The binder covers a patch of strands and neighbouring loops on the flagellar protein FlbD from Lachnospiraceae, where hydrophobic side chains lie among charged ones. It is a nanobody of 114 residues, and both chains are numbered sequentially, without an antibody numbering scheme. All structures and binding outcomes here are computed estimates, and none has been measured.

The target sequence, possibly a single domain of the protein, is MIMLTKLNDEKIILNCEQVEAVEFIPEAKVIMMNGKFYIVKESGEEIIEKTIEYNGKIRSYVNK

The starting nanobody is DVQLQESGGGLVQAGGSLRLSCAASGSTSDIQLMGWWRQAPGKEREFVARIDSGGSTRLADSVKGRFTISIDSAENTLALQMNRLKPEDTAVYYCFAVGPRNYWGQGTQVTVSS

A model of the two together, with the target as the first chain:
């Protein structure tokens, strides 16, 4: 799960395992596997970093 | 589907002004963002300006203070007001819209002579 910010400053939490693609137009358009999409303020790098941080926390917990 | 039709391009002297328009037709209810990209000869398309459904705008740094983007809700048209034009603004200008799909117009030529 990652928290992103829509263009109107509303926060959303997305299941990062259900993200199909991210397009840039110029903002990031996050396309979900169910066909929904969100245009967010975060950069592609920020989305990747948040996904890595979330997955790293999960794996750290499981390995303990 | 959405169809986009640009108009208002042409030849103008440096320092002059042009106003581009883009008419959107079809299933426009799911469009969240509209705007303009441009492509100069031998270059890749570059972002110019966009406006979202709440009226919030973003412009490329190269055009800030010179260009203004707006929507005319009475005519359901997107507009780009281009002031203090420079030869470097010469390009094909494309209207674009973002919904479930990304939609592009056919482009309109803007030529700025020195």
């Amino acid at each position: 799960m990652i928290m992103l910010t829509k263009l109107n400053d509303e926060k959303i939490i997305l299941n990062c395992e259900q993200v199909e693609a991210v397009e840039f137009i110029p903002e990031a358009k996050v396309i979900m596997m169910n066909g929904k999409f969100y245009i967010v303020k975060e950069s592609g790098e920020e989305i990747i970093e948040k996904t890595i941080e979330y997955n790293g926390k999960i794996r750290s917990y499981v390995n303990k | 589907d959405v169809q986009l039709q640009e108009s208002g391009g042409g030849l103008v002297q440096a320092g002059g002004s042009l106003r581009l328009s883009c008419a959107a037709s079809g299933s426009t209810s799911d469009i969240q963002l509209m705007g303009w990209w441009r492509q100069a000869p031998g270059k890749e398309r570059e972002f110019v300006a966009r406006i979202d459904s709440g009226g919030s705008t973003r412009l490329a740094d190269s055009v800030k203070g010179r260009f203004t983007i707006s929507i005319d809700s009475a005519e359901n048209t997107l507009a780009l007001q281009m002031n203090r034009l420079k030869p470097e603004d010469t390009a094909v200008y494309y209207c674009f819209a973002v919904g479930p799909r990304n939609y592009w117009g056919q482009g309109t030529q803007v030529t700025v002579s020195s």

At the start, the binder's CDR1 rests on target F37 and I39, while framework residues W37 and F47 cover target I25 and P26. In CDR2, R50 and R58 form salt bridges with target E27. CDR3 adds hydrophobic packing and hydrogen bonds around target K29. Each mutant is made from, and compared with, the best design so far, called the template.

Would R101K hurt the binder's grip on the target? No, predicted binding holds steady. This CDR3 arginine only grazes target K29, and lysine does the same. The substitution keeps a long, positive side chain where there is little contact to lose, and it is not carried forward.

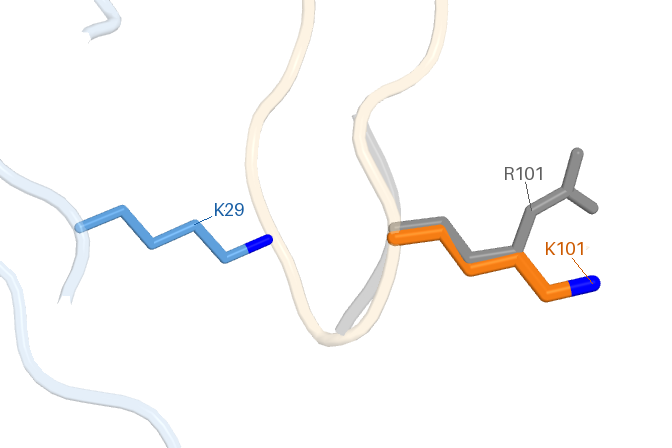
R101K is shown near target K29, with the old side chain gray, the new one orange and the target's residues blue. Here and below, any dashes link polar atoms that lie close in one sampled model; only those that persist from model to model count as bonds in the text.

True or false: the N102V mutant and the template bind about equally? False; the mutant is predicted to bind far worse. N102 in CDR3 hydrogen-bonds to target E23 and K29, which suits an amide able both to donate and to accept. Valine's side chain can do neither, a likely reason that the mutant has no reliable placement on the target.

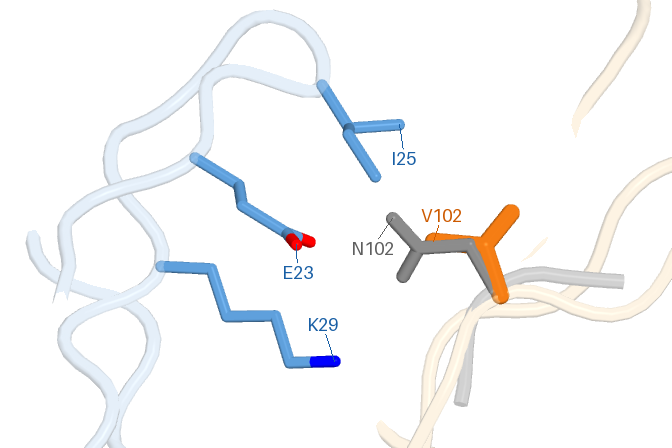
N102V is shown with target E23, I25 and K29.

Does L33T make the binder stick better? No, modelled binding stays roughly where it is. L33 in CDR1 lies against target I39, whereas the smaller threonine only brushes target L7 and I39. Full leucine packing therefore seems dispensable, although the template keeps it.

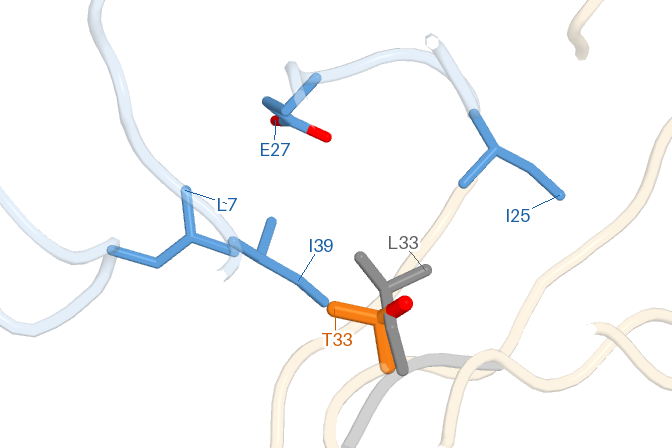
L33T is shown with target L7, I25, E27 and I39.

If we introduce G99A, should we expect the binder to improve? No, expect no meaningful change. This CDR3 position hydrogen-bonds to target K29 through the backbone, and alanine preserves that bond. The loop apparently has room for a methyl group but gains nothing from it, so glycine stays.

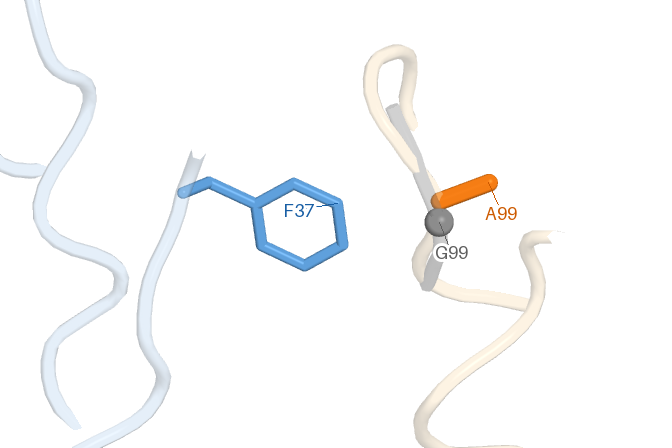
G99A is shown near target F37.

How does a mutant combining V98I, G99A, P100V and N102S compare with the template? Its predicted affinity falls short. In the template's CDR3, V98 sits against target I25, K29 and I39, G99 and P100 make backbone hydrogen bonds to target K29, and P100 also meets target F37. The mutant's position on the target is uncertain. Serine may be too short to replace the hydrogen bonds of N102, but the loss cannot be assigned to any one substitution.

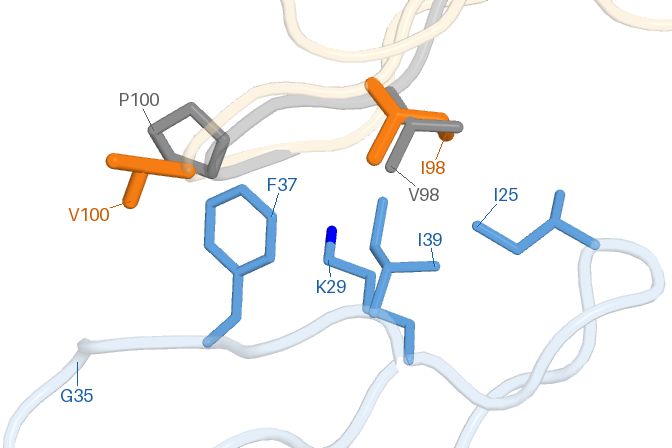
V98I and P100V are shown with target I25, K29, G35, F37 and I39.

Would N102R loosen the binder's hold? Yes, it is predicted to weaken binding greatly. Asparagine links target E23 and K29, and with arginine no trustworthy bound arrangement emerges. Arginine could in principle pair with the glutamate, but it is much longer and would bring positive charge near the lysine, either of which may count against it.

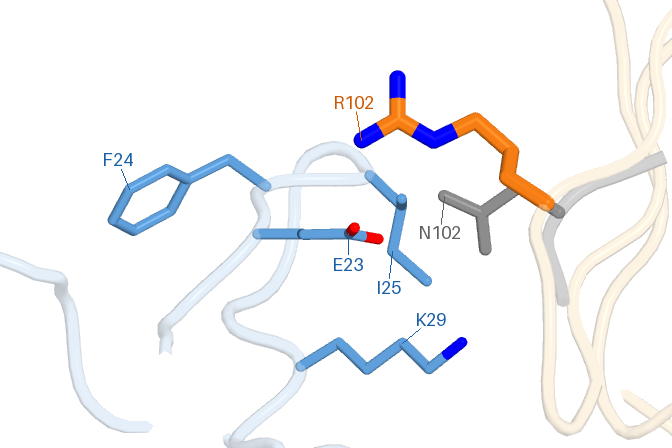
N102R is shown with target E23, F24, I25 and K29.

Is it true that the L33K mutant binds about as well as the template? No, its computed binding is far worse. Leucine offers target I39 a nonpolar partner, while the lysine mutant cannot be placed with confidence. Since threonine is tolerated here, the cost probably comes from putting a charge against a hydrophobic surface more than from losing leucine.

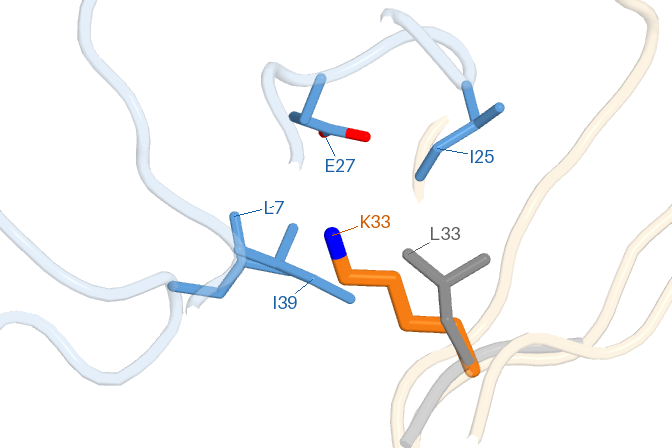
L33K, laid onto the earlier design's pose, is shown with target L7, I25, E27 and I39.

Does G99P help the binder stick to the target? No, it makes predicted binding worse. Glycine and alanine both support the backbone hydrogen bond to target K29, but proline leaves the binding geometry unresolved. Its ring restricts the backbone and removes the amide hydrogen, which may disturb the shape of CDR3.

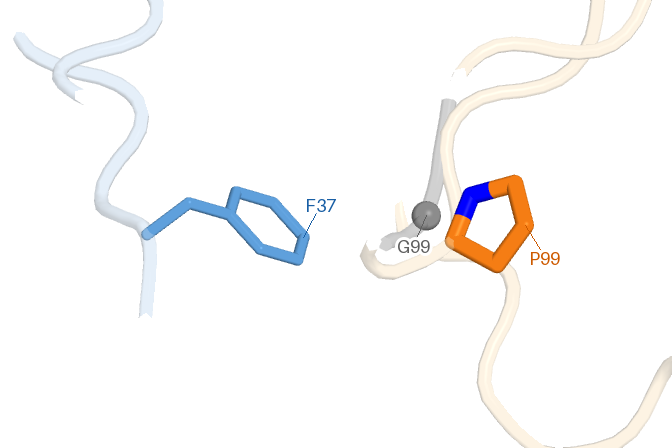
G99P is shown near target F37.

If we introduce L33M, R58H, F96M and P100I together, should we expect an improvement? No, expect a decline. In the template, L33 touches target I39, R58 lies on target P26 and pairs with E27, F96 in CDR3 skims target I25, and P100 meets target F37 and K29. The mutant yields no dependable contacts to compare. The shorter, mostly neutral histidine would probably give up the salt bridge, though its effect is not isolated.

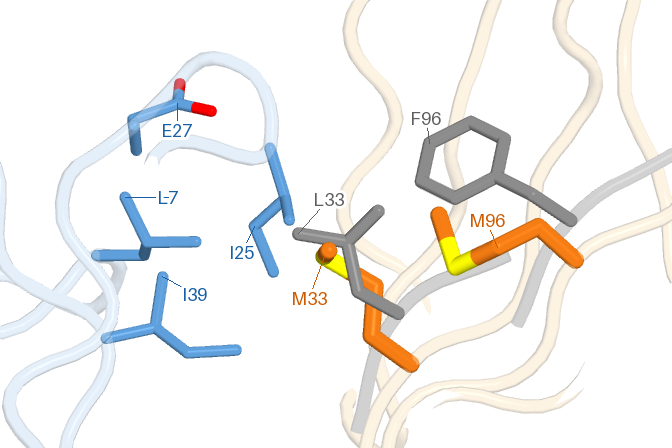
L33M and F96M are shown with target L7, I25, E27 and I39.

Where does P100D stand against the template in affinity? It is predicted to fall below it. Besides its backbone bond to target K29, this CDR3 proline presses its ring against target F37. Aspartate is a poor partner for an aromatic face, which may explain why the mutant finds no convincing seat despite the positive lysine nearby.

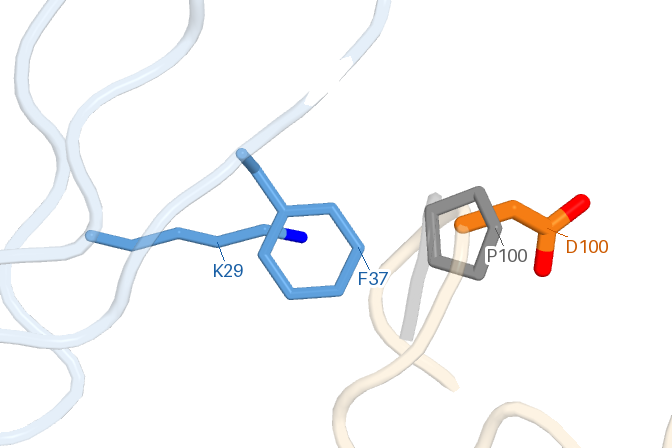
P100D is shown with target K29 and F37.

Would D30E weaken the binder's grip? No, binding is expected to stay level. D30 in CDR1 makes only glancing contact with target F37, as does the longer glutamate. The charge is unchanged and the extra reach seems to find no partner, so the template retains aspartate.

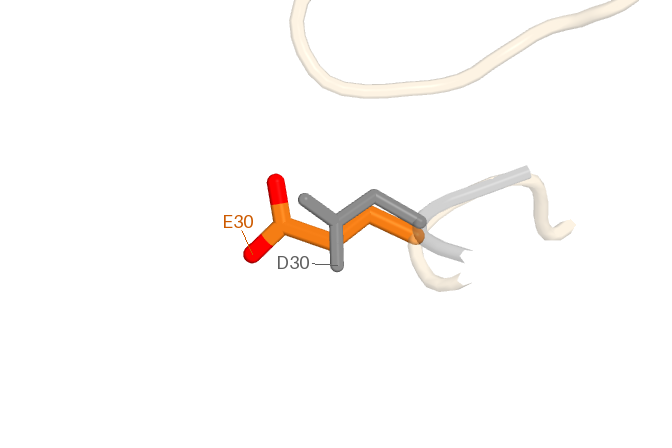
D30E is shown alone, with no target residue close enough to be drawn.

True or false: L33F leaves binding about equal to the template's? False; modelled binding is worse. Leucine fits against target I39, but with phenylalanine the complex is no longer well defined. Both are hydrophobic, so the likely difficulty is the size and rigidity of the ring at a position that accepts the smaller threonine.

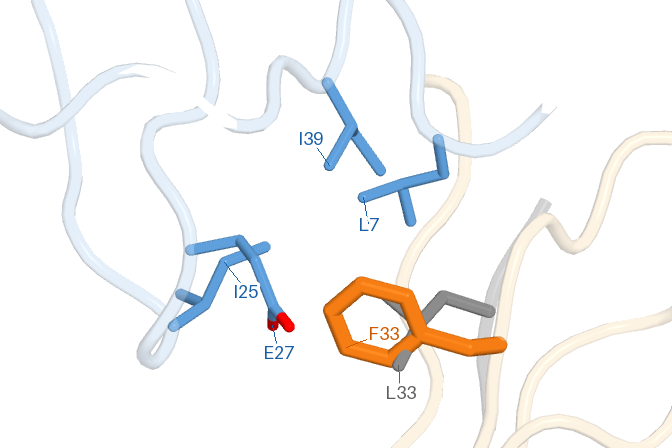
L33F is shown with target L7, I25, E27 and I39.

Does N102H make the binder hold on more tightly? No, predicted binding gets worse. The hydrogen bonds from asparagine to target E23 and K29 give way to an uncertain interface. Histidine can also donate and accept, perhaps why it costs less than valine or arginine, but its ring presents those groups in a different geometry.

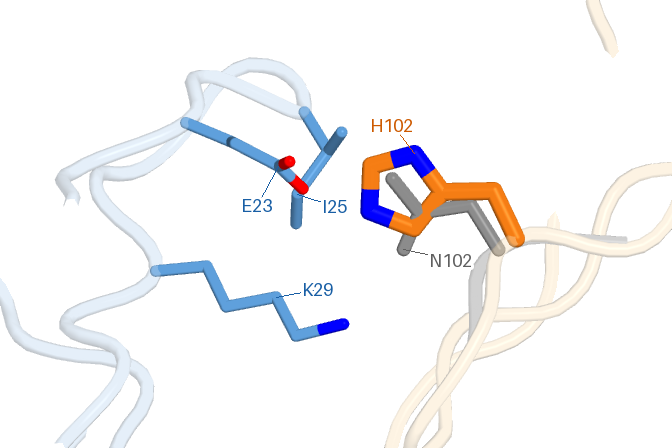
N102H is shown with target E23, I25 and K29.

Should we expect a better binder from N102W? No, expect a steep decline. Tryptophan puts a bulky double ring where a small amide joins target E23 and K29, and the mutant has no credible docked position. Taken with the other substitutions here, this suggests that both the size and the hydrogen-bonding pattern of asparagine matter. The starting design is still the template.

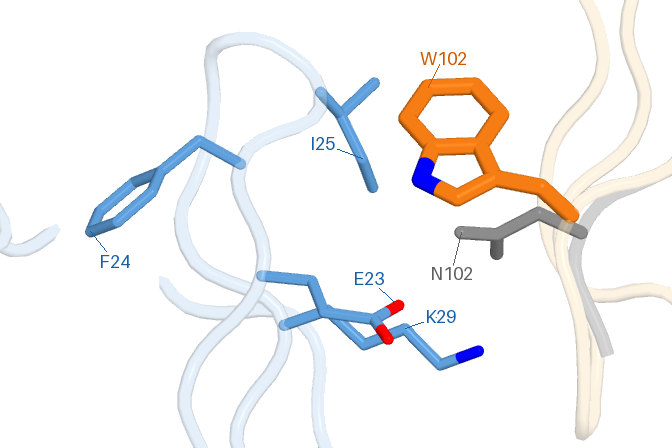
N102W is shown with target E23, F24, I25 and K29.

How does the D52Y mutant compare with the template in affinity? It is predicted to outperform it. D52 in CDR2 hardly reaches target L7, whereas tyrosine lies against target L7, N8 and I39. The gain plausibly comes from replacing a short, charged side chain with a broad ring that can cover nonpolar surface on both a loop and a strand. This mutant becomes the template.

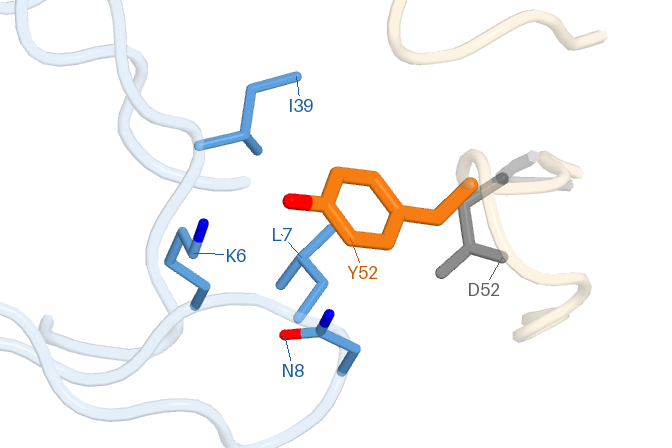
D52Y is shown with target K6, L7, N8 and I39.

Would adding S56Q hurt the binder's grip? No, it improves predicted binding. Serine at this CDR2 position just skims target L7, while glutamine settles against target N8. A longer, uncharged polar side chain seems well suited to that asparagine, extending contact with the loop that binder Y52 already touches. The template now carries D52Y and S56Q.

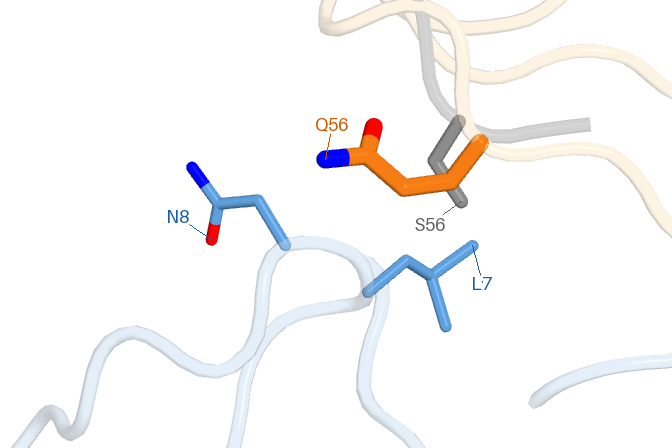
S56Q is shown with target L7 and N8.

Is it true that a mutant with L33M, F96T, G99A and P100L binds about as well as the template? No, it is predicted to bind better. M33 keeps the contact with target I39 and also reaches I25, perhaps because its flexible chain adapts where phenylalanine cannot. T96 has no steady contact, giving up the faint touch of F96 on target I25. A99 and L100 preserve the backbone bonds to target K29, and L100 takes over the packing against target F37. Elsewhere, binder Q32 gains a hydrogen bond to the backbone of target F37.

No single substitution can take the credit: G99A alone is neutral in the starting design, and L33M also appears in a losing combination. All four pass into the template.

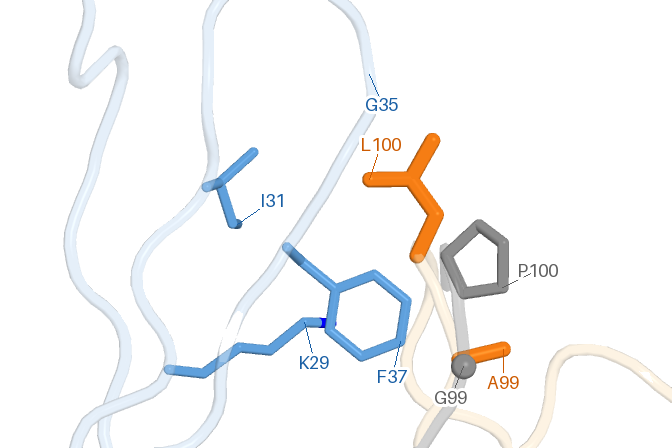
P100L and G99A are shown with target K29, I31, G35 and F37.

Does Y52T make this binder stick better? No, computed binding is worse. Tyrosine spans target L7, N8 and I39, but threonine retains only L7. Binder Q32 also loses its hydrogen bond to the backbone of target F37, and binder V98 loses its contact with target I39. The ring may therefore help seat the other loops as well as supplying contacts of its own, and the template keeps it.

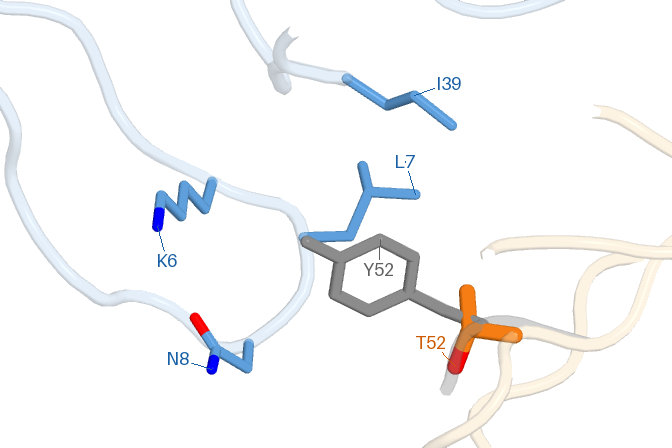
Y52T is shown with target K6, L7, N8 and I39.

The best design overall carries L33M, D52Y, S56Q, F96T, G99A and P100L. It is predicted to bind far better than the starting nanobody, with moderate confidence in the modelled interface.

Its sequence is DVQLQESGGGLVQAGGSLRLSCAASGSTSDIQMMGWWRQAPGKEREFVARIYSGGQTRLADSVKGRFTISIDSAENTLALQMNRLKPEDTAVYYCTAVALRNYWGQGTQVTVSS

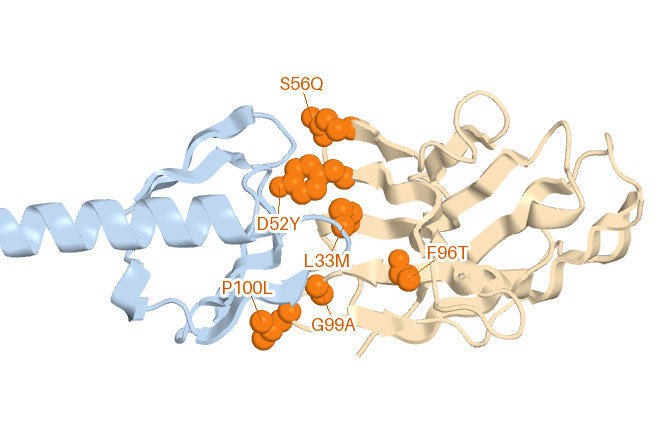
The whole final complex is shown with the target pale blue, the binder pale orange and the side chains that differ from the start as orange spheres.

Against this target, the predictions favor broad nonpolar coverage combined with well-matched polar contacts. In CDR2, they favor a tyrosine ring at binder position 52 across target L7, N8 and I39, and the reach of glutamine at 56 toward target N8. In CDR3, they favor keeping asparagine at 102 between target E23 and K29, along with backbone bonds from positions 99 and 100 to target K29. Position 99 suits glycine or alanine, and 100 suits a nonpolar partner for target F37, proline at the start or leucine in the final combination. Binder position 33 accepts uncharged side chains of modest bulk, with methionine covering target I25 and I39.

The rest of the modelled interface is retained without being tested one residue at a time: binder Q32 on target F37, binder W37, F47 and V98 over the hydrophobic surface of target I25, P26 and I39, and binder R50 and R58 paired with target E27. The predictions argue against lysine or phenylalanine at binder position 33, a small side chain such as aspartate or threonine at 52, proline at 99, aspartate at 100, and every replacement tried for N102.